User: The target is a transposase IS200-like domain-containing protein from Prolixibacter, possibly a single domain of it: MGQSLAKLYIHLTFGTKNRAPSIIPALKPKLEVFIDGILEKLESPSIHTHVDPDHMHILFSLSKDQALATVVKAIKEQSTQWMKEQGIDAFAWQTGYAAFTVSSSNVDYLKKYILNQQEHHQKISFREEVEEFIKQYQILEYDGEYFWN

The starting design is a 71-residue minibinder: GSSSARSIAVPYNKKTRSLRIPIRVGHNLVVYNLAEKDFYDREETRQVLRNFGLTEEEIERVIAEAERKIA

Predicted starting complex, target first:
Amino acid sequence: MGQSLAKLYIHLTFGTKNRAPSIIPALKPKLEVFIDGILEKLESPSIHTHVDPDHMHILFSLSKDQALATVVKAIKEQSTQWMKEQGIDAFAWQTGYAAFTVSSSNVDYLKKYILNQQEHHQKISFREEVEEFIKQYQILEYDGEYFWN
Amino acid sequence: GSSSARSIAVPYNKKTRSLRIPIRVGHNLVVYNLAEKDFYDREETRQVLRNFGLTEEEIERVIAEAERKIA
């Protein structure tokens, strides 16, 4: 069902605590596969998962039977445990996250945006990227102190 | 009981003909972008807002505000 209103496309992003670059390149593809598995079990399959050393972007289809917060909690808790098992003993995500619904007509654009993160966005930080989204979406209630804590 | 959507403004963008529903949950930033053409199914919109953690009272306030912006 191509235009099902029962599923939403979500662009989810958050960074490591204090934006530590703790996700070393060797773990990137393994962590991406691990996160995809979490999402599959929650009936909220990923369209694309991209991990950088200090943050990630996920475009996924949220099941109508799942609360967004439940999905994000599962990703953060299980991936934190997994990262520690890989030897990154102090691994932690930031407390908050940013999530934006994506219309079906914008899924391809956003997938391309996420795919290009590695090659082209070395010049802006993750915080700068999030603050550009805040401007683009005209979000008036943003509080950086609470979001980045 | 969640108060995650206590003071939700519902801006309407005439160029994109869409509503932007910023939901603030403590340290989180959640934005529901809803095309006007998709708002015809109010029950589907309510279900999405439930999945974002709004109470039924908060949901009805958001629906009413969205209707005013489109009208």
């Amino acid at each position: 069902m191509g235009q099902s209103l029962a599923k939403l496309y979500i662009h989810l992003t958050f960074g490591t605590k204090n934006r530590a670059p703790s996700i070393i390149p060797a773990l990137k593809p393994k962590l991406e596969v691990f996160i995809d598995g979490i999402l599959e079990k929650l009936e909220s399959p990923s369209i694309h998962t991209h991990v950088d050393p200090d943050h990630m972007h996920i475009l996924f289809s949220l099941s109508k039977d799942q609360a967004l917060a439940t999905v994000v909690k599962a990703i953060k808790e299980q991936s934190t445990q997994w990262m520690k098992e890989q030897g990154i003993d102090a691994f932690a995500w930031q407390t908050g996250y940013a999530a934006f619904t994506v219309s079906s007509s914008n899924v391809d654009y956003l997938k391309k945006y996420i795919l290009n993160q590695q090659e082209h966005h070395q010049k802006i930080s993750f915080r700068e990227e999030v603050e550009e989204f805040i401007k683009q979406y005209q979000i008036l209630e943003y509080d950086g102190e609470y979001f980045w804590n | 009981g969640s108060s995650s959507a206590r003071s939700i403004a519902v801006p309407y963008n005439k160029k994109t003909r869409s509503l932007r529903i910023p939901i603030r949950v403590g340290h989180n930033l959640v934005v529901y972008n809803l095309a006007e053409k998709d708002f015809y199914d109010r029950e589907e919109t309510r279900q999405v807002l439930r999945n974002f953690g709004l109470t039924e009272e908060e949901i009805e306030r958001v629906i009413a505000e969205a209707e005013r912006k489109i009208a």

Where do they meet?

Expert: The binder's third strand pairs with the target strand running from Y97 to T101. Its second helix lies against target L8, I10 and L68, and its second strand reaches target Y137 and E141. All structures and binding outcomes here come from computation, with nothing measured.

User: The first round is A9->R, in the binder's first strand, where alanine makes no lasting contact. If I drop it, would I miss a better predicted binder?

Expert: Yes, keep it; predicted binding improves, making it the running best. Arginine forms a salt bridge with target E141, hydrogen-bonds to the Q138 backbone and rests against L140. Its length probably brings that loop within reach.

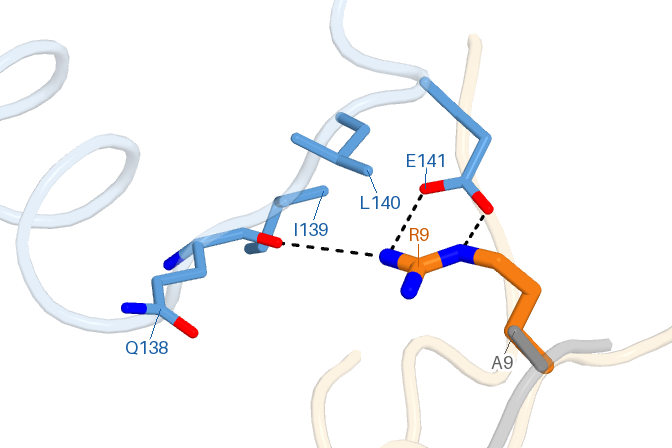
A9->R near target Q138, L140 and E141, with the old side chain gray, the new one orange and target residues blue. Throughout, dashed lines are the polar contacts of just the one model drawn; the text follows the consensus of the predictions, so the two can differ.

User: Next is V31->F. Binder V31 pairs its backbone with target A99 and T101 and nestles against F100 and I139. Is the variant predicted to be stronger than the running best?

Expert: No, far weaker, with no reliable placement on the target. The ring is probably too bulky for a site so close to the paired backbones.

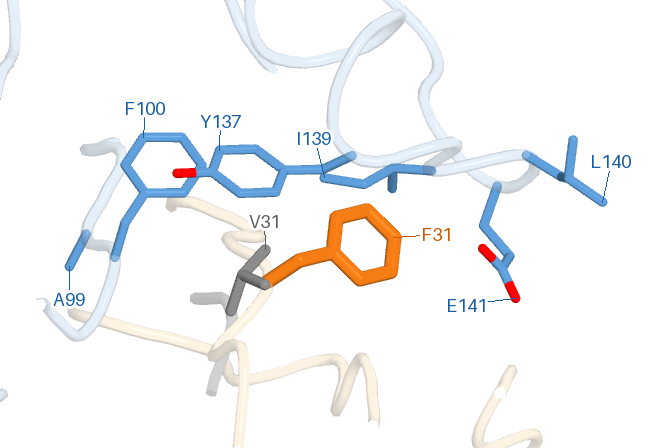
V31->F overlaid on the earlier pose, near target A99, F100 and I139.

User: What would you anticipate from R9->L with E44->N? Binder R9 holds target Q138, L140 and E141, while E44, in the second helix, touches target L5.

Expert: Essentially no predicted change, so neither is adopted. Leucine makes no lasting contact, and asparagine hydrogen-bonds to target K64. A gain may offset a loss, but the pair leaves that unresolved.

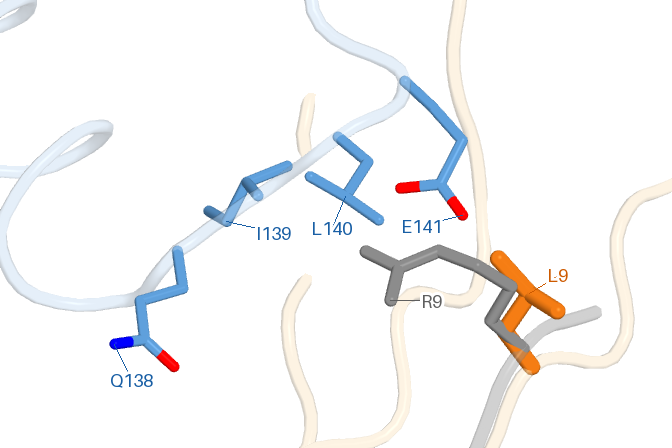
R9->L beside target Q138, L140 and E141.

User: Would R9->K alone, replacing the arginine that bridges to target E141, hurt the modelled grip?

Expert: No, it should hold steady, and arginine stays. Lysine only brushes E141, which suggests that arginine's particular contacts are dispensable.

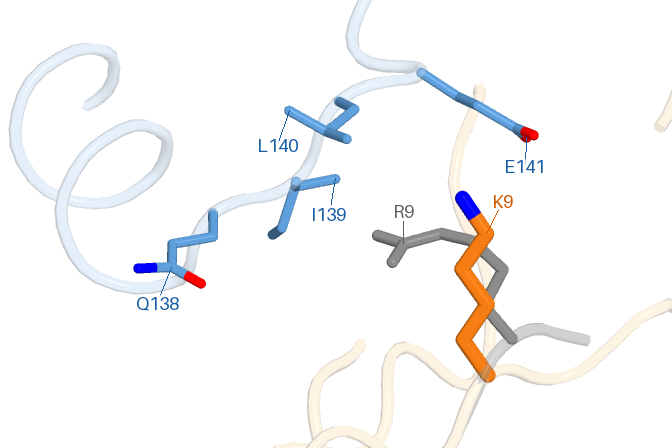
R9->K beside target Q138, L140 and E141.

User: Binder L29 pairs its backbone with target Y97 and A99 and sits among A98, I134, I139 and F147. Would moving to L29->Q improve our hit?

Expert: No, it is a large predicted setback, with no dependable pose. A polar amide is likely a poor match for that greasy pocket.

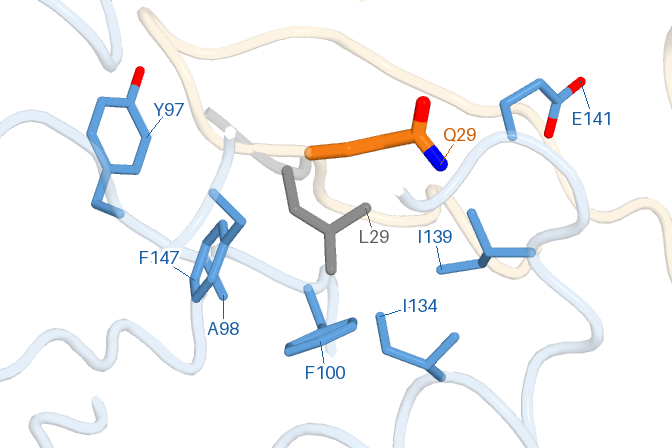
L29->Q overlaid on the earlier pose, near target A98, I134, I139 and F147.

User: Another round combines L29->H in that pocket with V30->G, where valine touches target L68 and Y97. Would skipping it cost me a better binder?

Expert: No, drop it; predicted binding falls sharply and the placement is uncertain. Histidine brings polarity, while glycine removes packing and may loosen the strand. Either could be responsible.

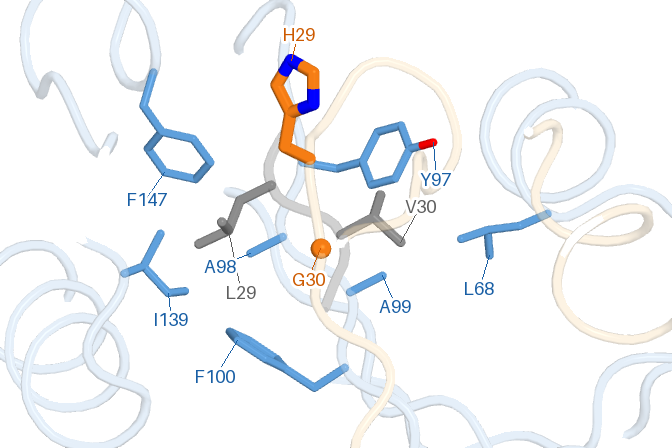
L29->H and V30->G overlaid on the earlier pose, near target L68, Y97 and F147.

User: Does L29->F with E44->D beat the running best? These replace the binder's pocket leucine and the glutamate touching target L5.

Expert: No, it is predicted to be much weaker, without a trustworthy pose. The ring may crowd the pocket, though the shorter acid could also contribute.

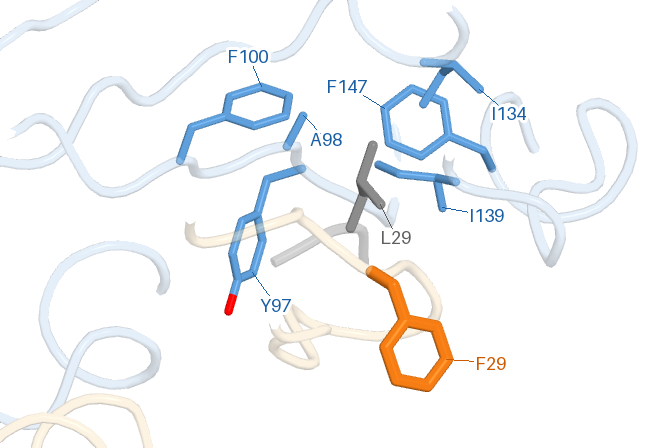
L29->F overlaid on the earlier pose, near target A98, I134, I139 and F147.

User: Binder N28, starting the third strand, lies against target Y97 and hydrogen-bonds to its backbone. What do you expect from N28->W?

Expert: A steep predicted decline, with no convincing arrangement of the complex. Tryptophan is much larger and probably cannot reproduce the amide's hydrogen bond.

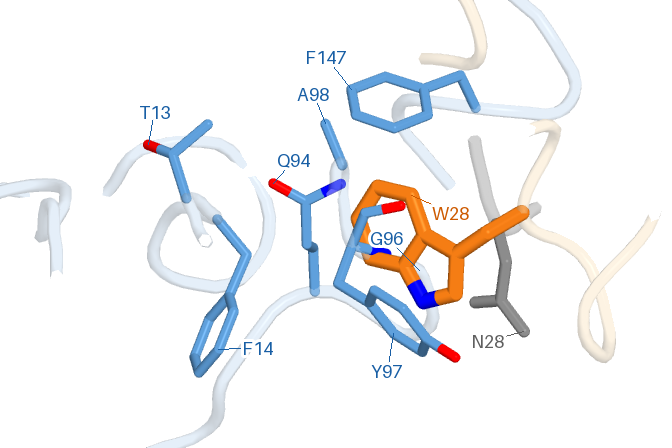
N28->W overlaid on the earlier pose, near target G96, Y97 and A98.

User: Would N33->I with V48->M hurt the grip? Binder N33 hydrogen-bonds with target T101 and touches Y137; V48, in the second helix, meets target L8.

Expert: Yes, predicted binding weakens greatly and no pose is credible. Losing a polar group at the strand's end or crowding L8 could explain it, but neither swap is isolated.

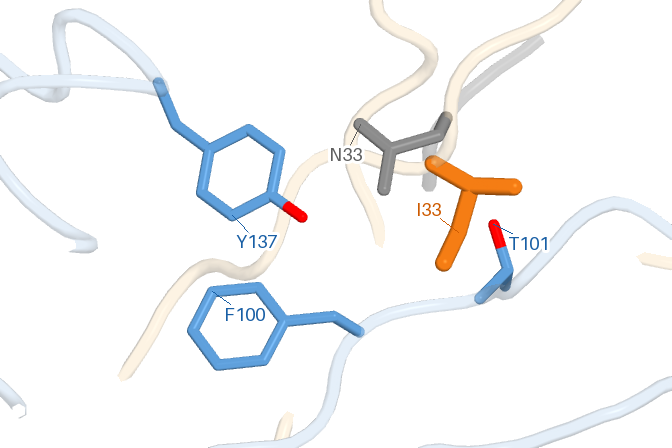
N33->I overlaid on the earlier pose, near target F100, T101 and Y137.

User: Would N28->L, replacing the amide that bonds to target Y97, improve on the running best?

Expert: No, it is a major predicted setback, again without reliable placement. Leucine is close to asparagine in size, so the missing hydrogen bond is a likelier common cause than bulk.

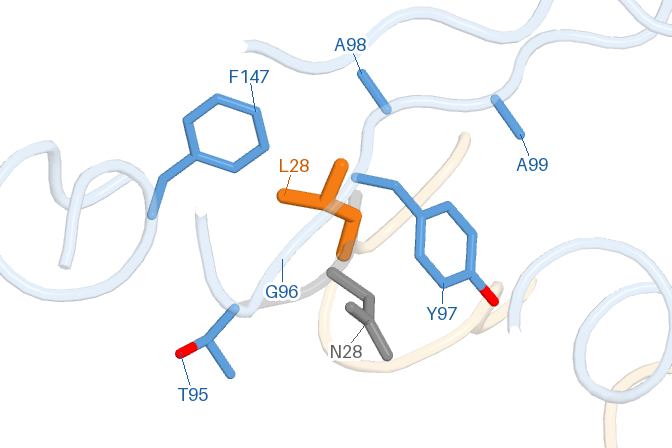
N28->L overlaid on the earlier pose, near target G96, Y97 and A98.

User: I'm tempted to omit R9->V, which replaces the arginine contacting target Q138, L140 and E141. Would I miss a better binder?

Expert: No, predicted binding declines. Valine only grazes L140. With alanine also trailing arginine, longer side chains seem preferred here, although contacts don't explain why leucine was tolerated in its pair.

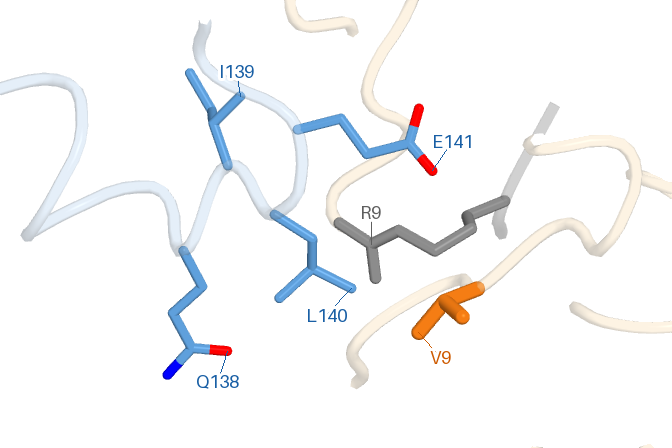
R9->V beside target Q138, L140 and E141.

User: Is L29->F by itself stronger than the running best, with its leucine among target A98, I134, I139 and F147?

Expert: No, it is predicted to be weaker. The binder takes a different pose, in which phenylalanine has no lasting target contact. Being hydrophobic is apparently insufficient; shape matters too.

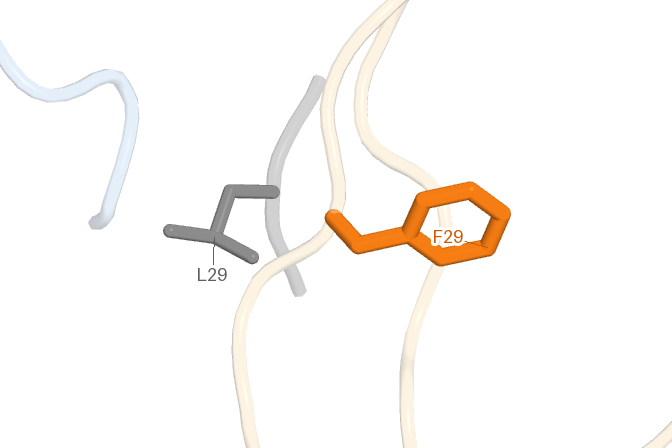
L29->F with the old binder overlaid on the new pose, and no target residue near enough to draw.

User: What would you anticipate from R20->T with N51->Q? Binder R20, in the second strand, touches target Y137 and bonds to the Q136 backbone. N51, in the second helix, shares a backbone hydrogen bond with target L68.

Expert: A large predicted improvement, and both swaps enter the running best. Threonine still touches Y137. Glutamine hydrogen-bonds to the backbones of target S63 and Q66 and lies along K64. Its extra reach may suit that loop, but neither swap can take sole credit. Some contacts disappear, including binder F52's with target I10.

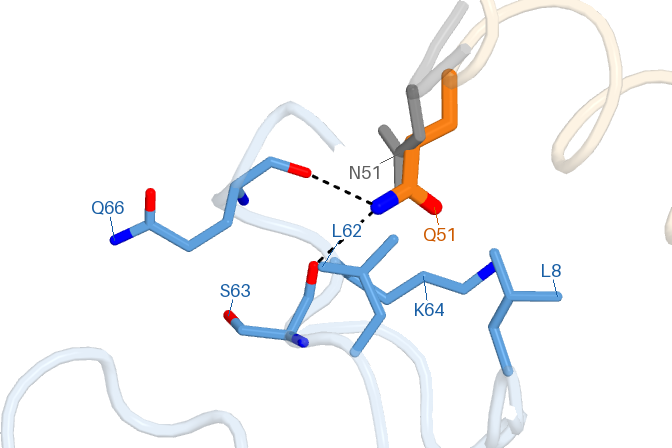
N51->Q near target S63, K64 and Q66.

User: Would N13->S with N33->E weaken the grip? Binder N13, in a loop, skims target Q136 and Q138. N33 bonds through its backbone to target T101 and touches Y137.

Expert: No, predicted binding holds steady, so neither is kept. Serine makes no lasting contact. Glutamate preserves its predecessor's contacts and adds a hydrogen bond to Y137, with no evident net benefit.

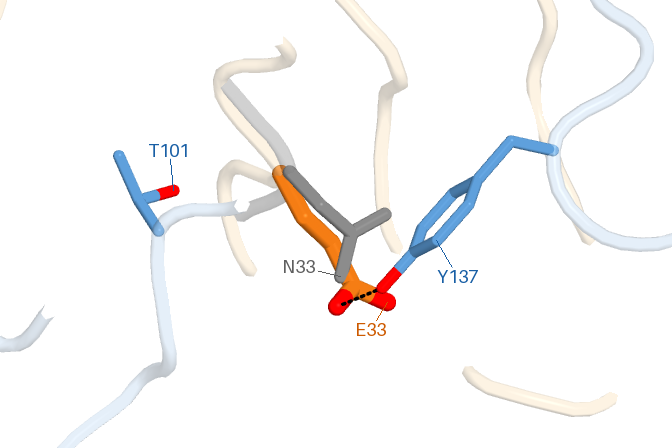
N33->E beside target T101 and Y137.

User: Would V31->I improve our hit, replacing the valine against target F100 and I139?

Expert: No, the prediction is a lateral move, and valine stays. Isoleucine keeps the strand pairing and packing and also reaches target Y137. A slightly larger branched side chain seems to fit where a ring did not.

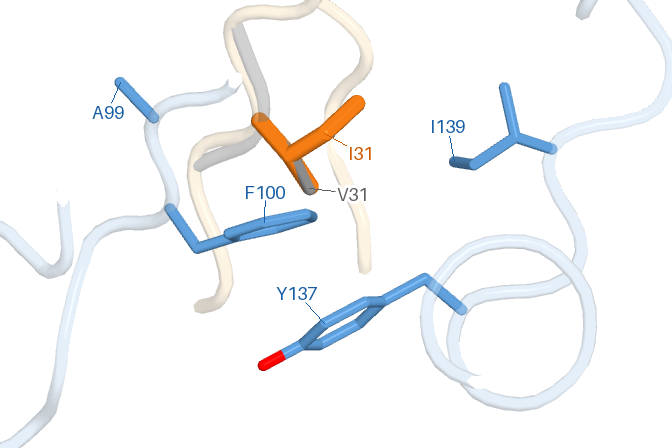
V31->I near target A99, F100, Y137 and I139.

User: Would dropping H27->D with L29->F lose a better binder? Binder H27, in a loop, touches target Y146 and bonds to its backbone; L29 sits against target A98, F100, I134 and F147.

Expert: No, drop it; predicted binding declines. Aspartate touches target T95 instead of Y146. Phenylalanine keeps the strand pairing and meets I134, I139 and F147, but not A98 or F100. Poor ring fit would agree with the earlier rounds, though aspartate may share the blame.

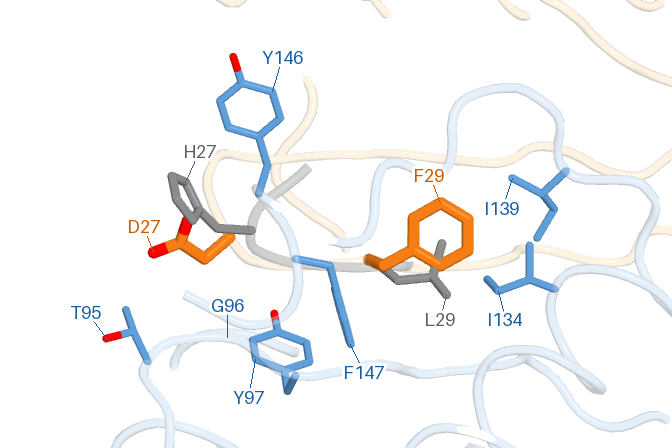
H27->D and L29->F near target T95, I134, Y146 and F147.

User: Is N13->L stronger than the running best, whose asparagine only skims target Q136 and Q138?

Expert: No, it is predicted to be far weaker. Leucine settles against target Q136 and Y137, but the pose shifts. New contacts form elsewhere, while binder R9 loses Q138, L140 and E141. A greasy residue here may favor a poorer alignment.

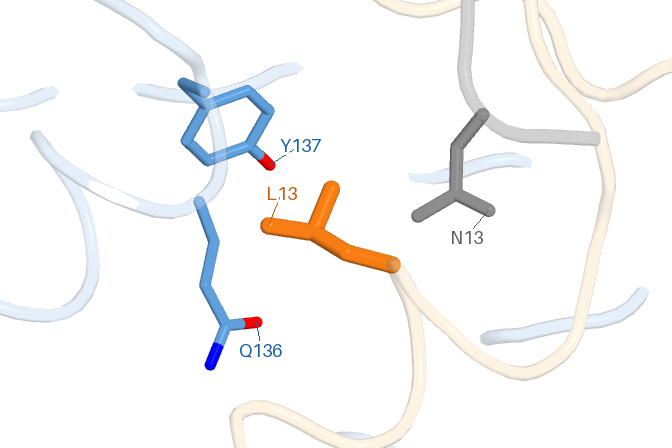
N13->L near target Q136 and Y137, with the old binder overlaid on the new pose.

User: Binder F52, in the second helix, rests on target L68 and T101. What do you expect from F52->E?

Expert: A large predicted decline. Glutamate hardly reaches L68, and neighboring binder Q51 loses its bond to target S63, though it gains one to K64. A charged side chain probably cannot replace the ring on this largely hydrophobic patch.

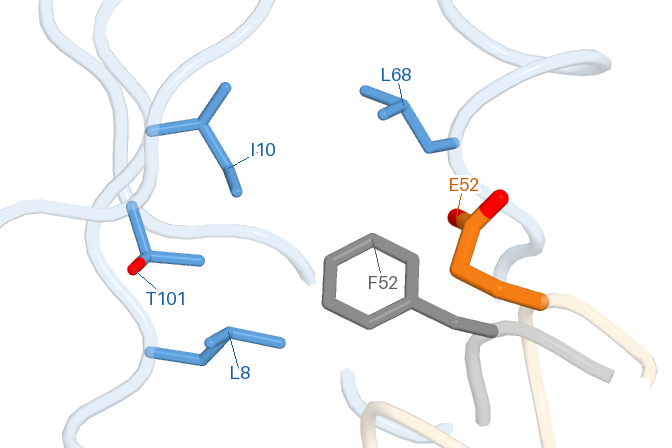
F52->E near target L8, I10, L68 and T101.

User: Would P22->I hurt the grip? This proline, in the binder's second strand, makes only glancing contact with target I139.

Expert: No, predicted binding improves, and it becomes the running best. Isoleucine presses against I139 and generally suits strands better than proline; either may help. The pose also shifts: binder Q47 and Q51 gain hydrogen bonds to the backbones of target K64 and L68, respectively, while R9 lets go of target Q138 and L140.

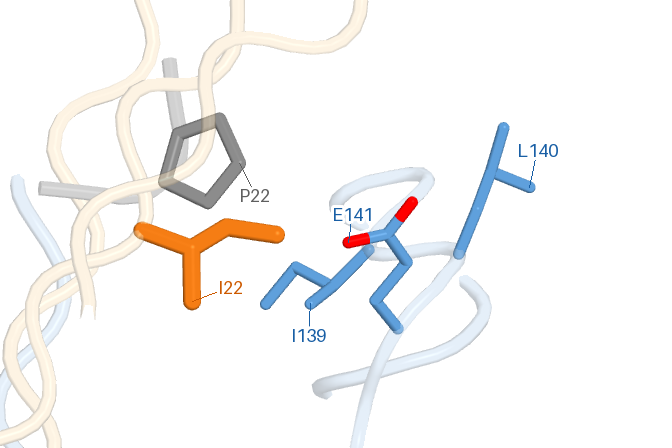
P22->I near target I139, L140 and E141.

User: Which design comes out best overall?

Expert: The one carrying A9->R, R20->T, P22->I and N51->Q. It is predicted to bind far better than the start, with a confidently modelled interface: GSSSARSIRVPYNKKTRSLTIIIRVGHNLVVYNLAEKDFYDREETRQVLRQFGLTEEEIERVIAEAERKIA

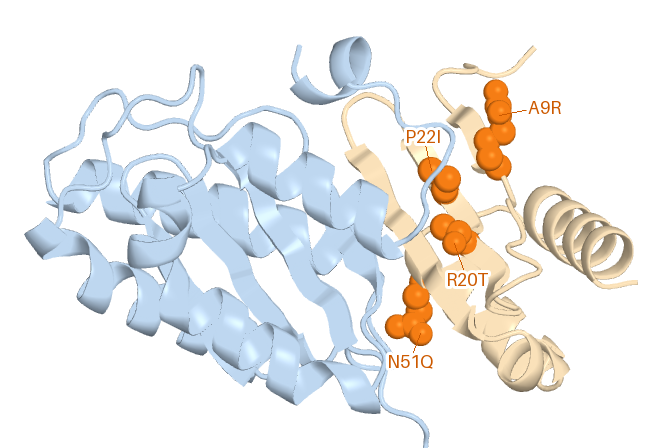
The final complex, with the target pale blue, the binder pale orange and side chains changed from the start as orange spheres.

User: So what does this target want from a binder?

Expert: The predictions favor a strand paired with target Y97 to T101. Along it, the binder does best with asparagine at 28 to bond to target Y97, leucine at 29 against A98 and F147, and valine or isoleucine at 31 against F100 and I139.

Around that core, they favor binder phenylalanine at 52 over target L8, I10 and L68, isoleucine at 22 against I139, and arginine or lysine at 9 near E141. Binder glutamine at 51, bonding to the target's S63 to Q66 loop, and threonine at 20 are supported only as a pair.

The predictions disfavor tryptophan or leucine at binder position 28, polar or aromatic residues at 29, phenylalanine at 31, glutamate at 52, leucine at 13 and short side chains at 9. Extra contacts alone do not ensure better predicted binding, so fit and preservation of the strand pairing are the safer guides.